Engineer: How does an antibody grip a surface where leucine, isoleucine and alanine lie among charged side chains and exposed backbone? It has to cover the nonpolar patches while accommodating the polar groups beside them. The target here is an AlpA family transcriptional regulator from Betaproteobacteria, and the binder is an antibody Fv.

Target sequence: MFSNKSETIPEALKNFDQLPDTANVRQPVVQALYACSPASVWRGVNAGRIPKPRKLSPRTTCWNVGELRAALIAAGNQGA

Starting design: VH: QVQLQESGPGLVKPSQTLSLTCSFSGFLLKLYEMAIGWIRQPSGKGLEWLAYIDQGGEPYYNPSLKSRLTISKDTSKNQVSLKITSVTAADTAVYFCARAVLRVFNYWGQGTLVTVSS VL: DIQMTQSTSSLSASVGDRVTITCRASQRINNKVAWYQQKPGKAVKLLIYYADNLMSGVPSRFSGSGSGTDYTLTISSLQQEDFATYFCQQAYVLPVTFGQGTKLEIK

Backbone model:
Amino acid sequence: MFSNKSETIPEALKNFDQLPDTANVRQPVVQALYACSPASVWRGVNAGRIPKPRKLSPRTTCWNVGELRAALIAAGNQGA
Amino acid sequence: QVQLQESGPGLVKPSQTLSLTCSFSGFLLKLYEMAIGWIRQPSGKGLEWLAYIDQGGEPYYNPSLKSRLTISKDTSKNQVSLKITSVTAADTAVYFCARAVLRVFNYWGQGTLVTVSS
Amino acid sequence: DIQMTQSTSSLSASVGDRVTITCRASQRINNKVAWYQQKPGKAVKLLIYYADNLMSGVPSRFSGSGSGTDYTLTISSLQQEDFATYFCQQAYVLPVTFGQGTKLEIK
């Protein structure tokens, strides 16, 4: 389940807390959650700090909300 | 490593204001839903959440104590402060600073004892 | 406010025992429960978040389970260092609330 289509970043973040763990979100939400650039999302994925995305369709890359929550809580050192 | 350290007065007289400071290191306070907050524990009793302040500077307070609490942050010093006004013996407790993400406290300080006594 | 109840305040056990500590929420909390270990003079330690996720560095003998309103923390083979007080906490809504704690004592 996608949480939004054209929400502003602040609105998407407010909605994130209300999403079920089974929902999916797109990259702009991930950038907002980690307060980082698009390139930094992919560096985080490659380094294992950010969960790997999944393909909902060939052109639709998304992240599972439950996995993002677990990764955020498990995060130790964030750019000291 | 993520570290949090409480600093407080040890002893406070009734009716005065209790001031606590949390100094933190090993992370930046920037993730969404990340906050620094305070939990207390009276001797031999359970844990009570007091307040936390998120990365954007928004404070959140336990409604049962809200009128007496003020939380603030100084991002340049990596510090979060809590004030509790009009203290009584009921405010005697160990005060913990903790980092929250999505309302889960994943790192805690060692705690500092504050005694309210004449 | 959501109340968290740990019905057992004190539990005696021996090294090697399997121990289960329970926690009940006053309403459904969508598995948003955390478990903490407290030892005198030490920082409180997060063990389990969201009912069953083990924090990095926590021994695998610790596990969590449950759903709805009923949650458990299990220690599969108790070690000497596990004697401590254990708290559950709901992370579903503010104000976050803690159970009263269960003190695990050596028999």

Analyst: All the structures and binding effects we discuss are computed predictions, not measurements. Numbering is sequential along each chain. HC and LC mark the binder's heavy and light chains, and other numbered residues belong to the target. Each step edits the template, meaning the best design so far.

Engineer: Does LC Asn53Tyr weaken or strengthen the association with the target?

Analyst: It is predicted to strengthen it, and this variant becomes the template. The asparagine in CDR-L2 has no stable partner, whereas tyrosine rests against Ala70 on a target helix. The larger ring probably reaches nonpolar surface that the short amide leaves uncovered.

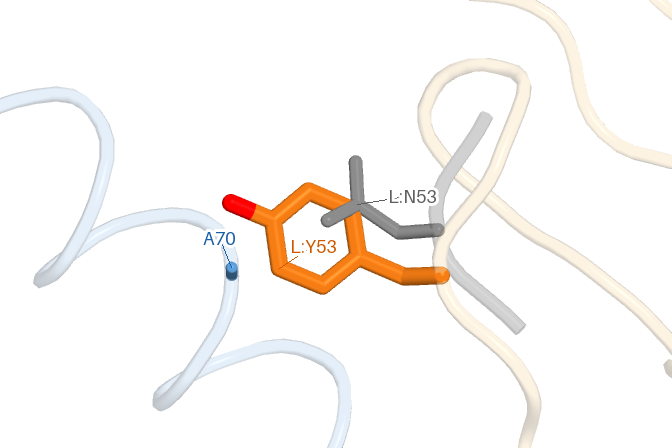
LC Asn53Tyr beside target Ala70, with the old side chain gray, the new one orange and target residues blue. Here and below, any dashes link polar atoms that lie close in one sampled model; a bond that most other predictions lack is treated as absent in the text.

Engineer: Should I prioritize HC Glu33Thr with LC Tyr50Asn when choosing which binders to make?

Analyst: No particular reason; predicted binding is about the same, so the template stays. Threonine in CDR-H1 removes a negative charge near Asp17. In CDR-L2, however, asparagine only grazes Arg69, Ala70 and Ile73, which the tyrosine covers. The pose also shifts, with HC Tyr32 leaving Phe16 and Leu33 and meeting Ile9. Charge relief may offset lost packing, but this step cannot separate them.

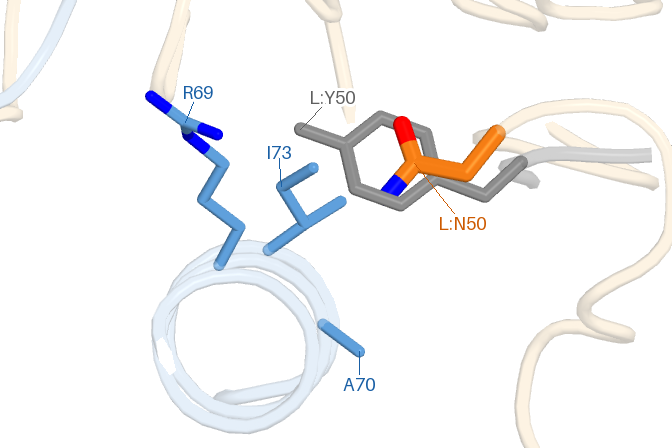
LC Tyr50Asn with target Arg69, Ala70 and Ile73.

Engineer: What would you expect from HC Gly57Asp together with LC Val96Pro?

Analyst: Expect stronger binding, probably; both edits carry forward. Neither position, in CDR-H2 and CDR-L3 respectively, makes lasting contact with the target before or after, so contacts do not explain the gain. Replacing glycine or introducing proline can stiffen a loop, but that is conjecture here, and neither edit earns individual credit.

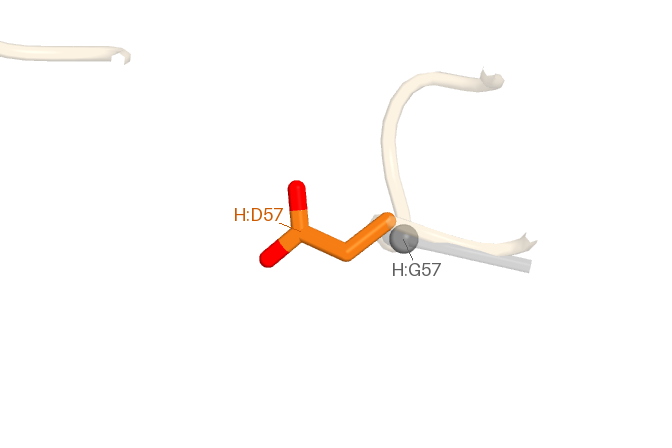
HC Gly57Asp, with no target residue near enough to draw.

Engineer: Say whether HC Glu33Gly raises binding.

Analyst: It does in the prediction, and it joins the template. Glutamate puts its negative charge close to that of Asp17, while glycine has no steady contact. Relief of repulsion is the likely benefit, even though HC Leu102 loses its contact with Ile73. This fits the idea that threonine's benefit is masked in the earlier paired step.

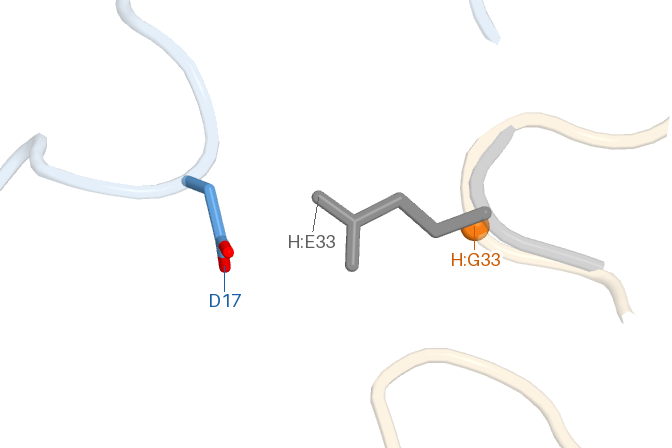
HC Glu33Gly with target Asp17.

Engineer: Does the LC Tyr49Met variant hold on to the target more tightly?

Analyst: Seemingly not; its modelled grip loosens, and tyrosine stays. This framework residue lies against Ala70 and Ile73 and hydrogen-bonds to the Ala70 backbone. Methionine keeps the packing but has no hydroxyl to make that bond, and LC Tyr53 also loses touch with Ala70. Both losses plausibly contribute.

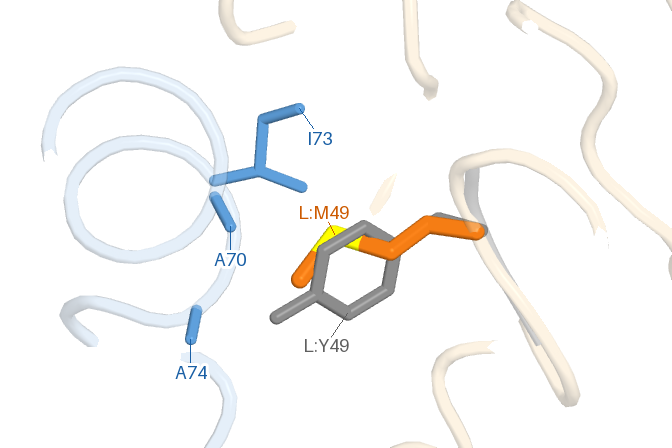
LC Tyr49Met with target Ala70, Ile73 and Ala74.

Engineer: Does LC Tyr50Trp make this a weaker binder?

Analyst: Yes, weaker by prediction, so it is not kept. Tryptophan retains the tyrosine's contacts with Arg69, Ala70 and Ile73 and adds Gly66. HC Leu102 regains Ile73, and LC Tyr49 reaches Ala74. However, the salt bridge between HC Arg103 and Asp17 disappears. The extra packing apparently fails to pay for that lost charge pair.

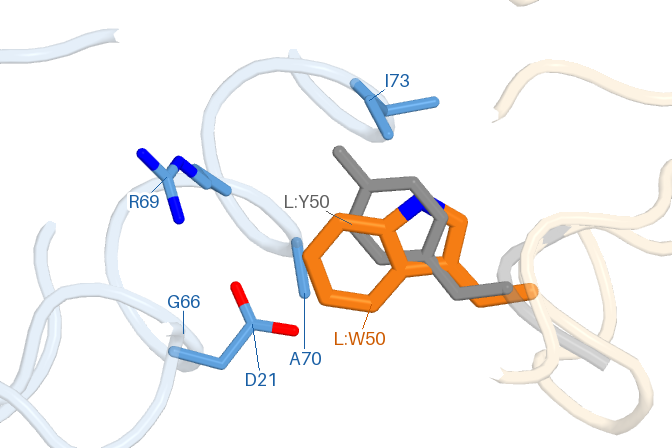
LC Tyr50Trp with target Asp21, Gly66, Arg69, Ala70 and Ile73.

Engineer: Does combining HC Leu28Ser and HC Leu31Ser weaken or strengthen the association?

Analyst: It weakens the computed association, and both leucines stay. In CDR-H1, HC Leu28 covers Gly79 and Ala80 at the target's tail, while HC Leu31 meets Tyr34 and Leu72. The first serine has no stable contact, the second merely brushes Leu33 and Tyr34, and HC Lys30 comes away from Ala35. Small polar side chains probably leave too much surface uncovered, though either edit could dominate.

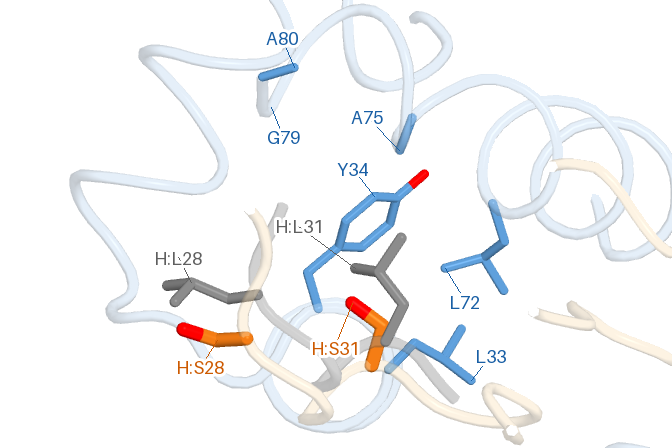
HC Leu31Ser and HC Leu28Ser with target Leu33, Tyr34, Leu72, Ala75, Gly79 and Ala80.

Engineer: Should I prioritize LC Tyr53Phe?

Analyst: No particular reason; expected binding is essentially unchanged, and the template keeps tyrosine. Both rings sit against Ala70. That suggests the ring supplies the benefit at this position and the hydroxyl is dispensable.

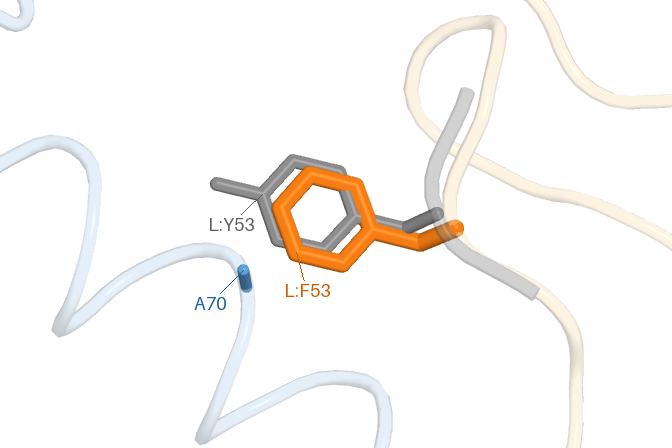
LC Tyr53Phe with target Ala70.

Engineer: What would you expect if HC Gly26Leu and LC Tyr49Asn were applied together?

Analyst: Expect much weaker binding, likely; neither is adopted. In the template, the CDR-H1 glycine skims Asn77, and the tyrosine engages Ala70 and Ile73. The variant cannot be placed reliably on the target, so its contacts are unknown. Harm from losing the tyrosine would agree with the methionine result, but the leucine may also matter.

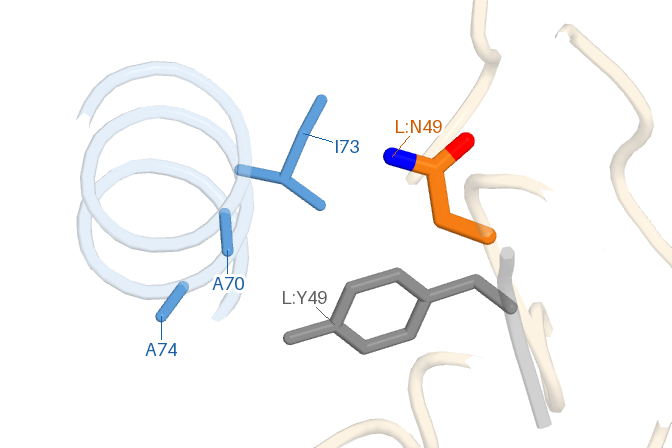
LC Tyr49Asn with target Ala70, Ile73 and Ala74.

Engineer: Say whether HC Tyr32Asn raises binding.

Analyst: It doesn't; it sharply lowers predicted binding, and the template stands. This CDR-H1 ring nestles against Leu13, Phe16 and Leu33. Asparagine keeps Leu13 and Leu33, including the main-chain hydrogen bond to Leu33, and adds a bond to the Ala32 backbone, but it loses Phe16. Elsewhere, HC Lys30 loses Ala35, HC Leu31 loses Leu72, and HC Arg99 loses its bond to Gly76. The ring seems both to fill a nonpolar patch and to brace its neighbours.

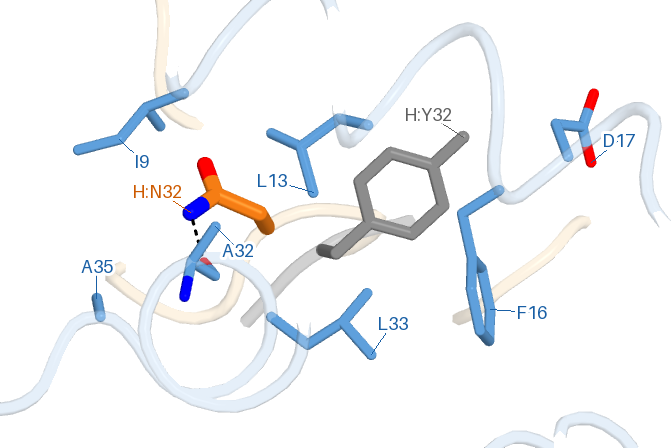
HC Tyr32Asn with target residues including Leu13, Phe16, Ala32 and Leu33.

Engineer: Does the HC Val101Tyr variant hold on more tightly?

Analyst: Seemingly not; its predicted grip loosens greatly, so valine stays. Both side chains contact Leu72 and Ile73 from CDR-H3. With tyrosine, though, HC Lys30 parts from Ala35, HC Leu31 parts from Leu72, and HC Tyr32 loses its main-chain bond to Leu33. LC Lys32 also sits near the similarly charged Arg69. The added bulk probably pries CDR-H1 away.

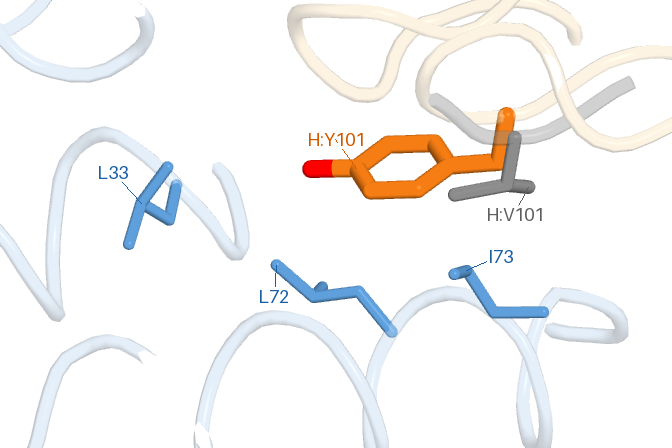
HC Val101Tyr with target Leu33, Leu72 and Ile73.

Engineer: Do HC Arg99Lys and LC Asn30Leu together make this a weaker binder?

Analyst: Yes, weaker as modelled, and the pair is dropped. The CDR-H3 arginine hydrogen-bonds to the backbone of Ala75 and Gly76, whereas lysine reaches only Gly76. HC Asn106 trades its bond to the Ile73 backbone for one to Asn77, and HC Leu31 moves from Leu72 to Ala75. The CDR-L1 position only grazes Asp21 either way. Arginine's branched hydrogen-bond donors may suit this target loop better, although the step does not isolate that edit.

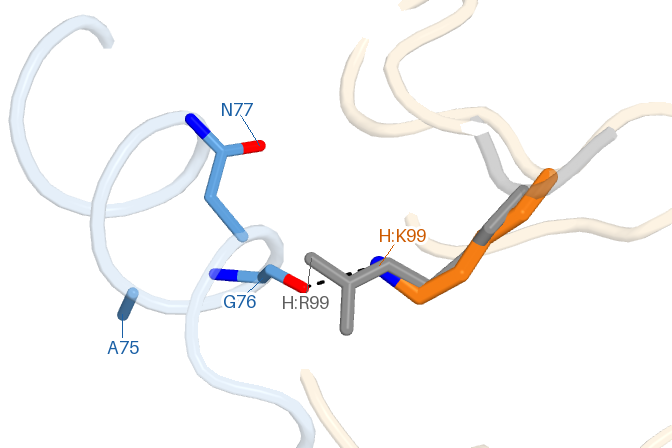
HC Arg99Lys with target Ala75, Gly76 and Asn77.

Engineer: Does HC Leu31Ile weaken or strengthen the association?

Analyst: It does neither appreciably in the prediction, so leucine remains. Isoleucine contacts Ala75 in place of Tyr34 and Leu72, while HC Tyr107 gains packing and a hydrogen bond with Asn77. The new contacts may compensate, which suggests that leucine's particular partners are replaceable.

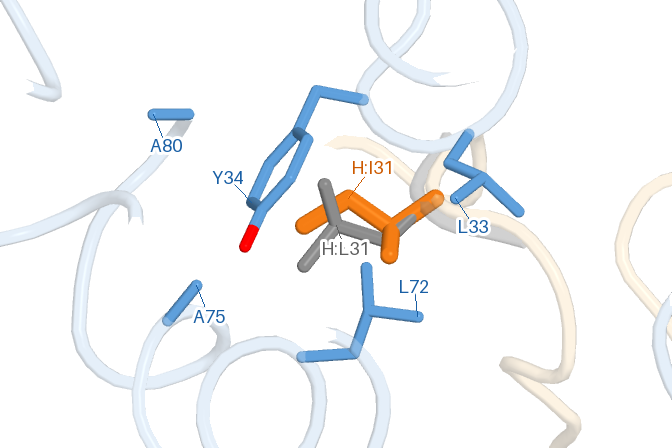
HC Leu31Ile with target Leu33, Tyr34, Leu72, Ala75 and Ala80.

Engineer: Should I give HC Gly26Asn priority?

Analyst: No particular reason; computed binding is about level, and the template is unchanged. Glycine skims Asn77, and asparagine only brushes Asn77 and Ala80. The amide apparently finds no firm partner at this edge of the interface.

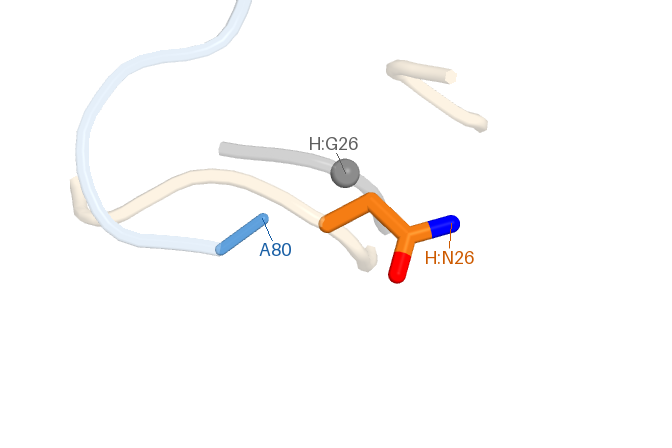
HC Gly26Asn with target Ala80.

Engineer: What would you expect from HC Val101Trp?

Analyst: Expect far weaker binding, likely; valine is retained. Tryptophan still meets Leu72 and Ile73, but the binder shifts on the target. As with tyrosine here, CDR-H1 loses its packing against Ala35 and Leu72 and its main-chain bond to Leu33. Similar damage from both aromatics points to a size limit.

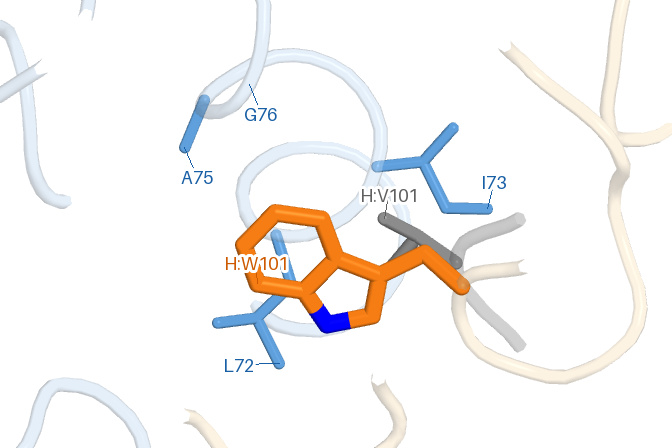
HC Val101Trp with target Leu72, Ile73, Ala75 and Gly76.

Engineer: Which design comes out best overall?

Analyst: The one carrying HC Glu33Gly, HC Gly57Asp, LC Asn53Tyr and LC Val96Pro. It is predicted to bind far better than the starting design, and its interface is modelled with confidence.

Final design: VH: QVQLQESGPGLVKPSQTLSLTCSFSGFLLKLYGMAIGWIRQPSGKGLEWLAYIDQGDEPYYNPSLKSRLTISKDTSKNQVSLKITSVTAADTAVYFCARAVLRVFNYWGQGTLVTVSS VL: DIQMTQSTSSLSASVGDRVTITCRASQRINNKVAWYQQKPGKAVKLLIYYADYLMSGVPSRFSGSGSGTDYTLTISSLQQEDFATYFCQQAYVLPPTFGQGTKLEIK

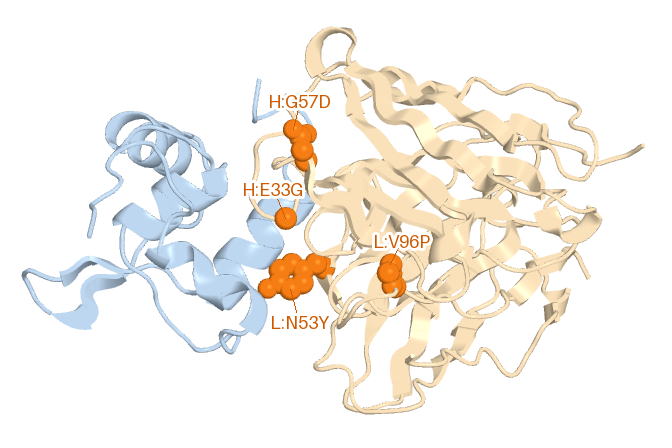
The whole final complex, with the target pale blue, the binder pale orange and side chains that differ from the start as orange spheres.

Engineer: What does this target want from a binder?

Analyst: The predictions favor well-fitted nonpolar cover for the target helix running through Arg69, Ala70, Leu72 and Ile73. That means a compact side chain at HC Val101, supported by HC Leu102 and HC Val104, with rings at LC Tyr49, LC Tyr50 and LC Tyr53. Phenylalanine serves about as well at the last of these. In CDR-H1, they favor the ring of HC Tyr32 against Leu13, Phe16 and Leu33, and probably aliphatic side chains at HC positions 28 and 31.

Around that core, the favored design bonds to the target backbone through HC Arg99, HC Asn106 and LC Tyr49. It also pairs HC Arg103 with Asp17 and LC Lys32 with Asp21. HC Asp57 and LC Pro96 are favored as a pair, for reasons the contacts leave open.

The predictions argue against glutamate at HC position 33, large aromatics at HC position 101, tryptophan at LC position 50, serines replacing HC Leu28 and HC Leu31 together, and giving up HC Tyr32 or LC Tyr49. They favor added contact where it leaves the surrounding interactions intact.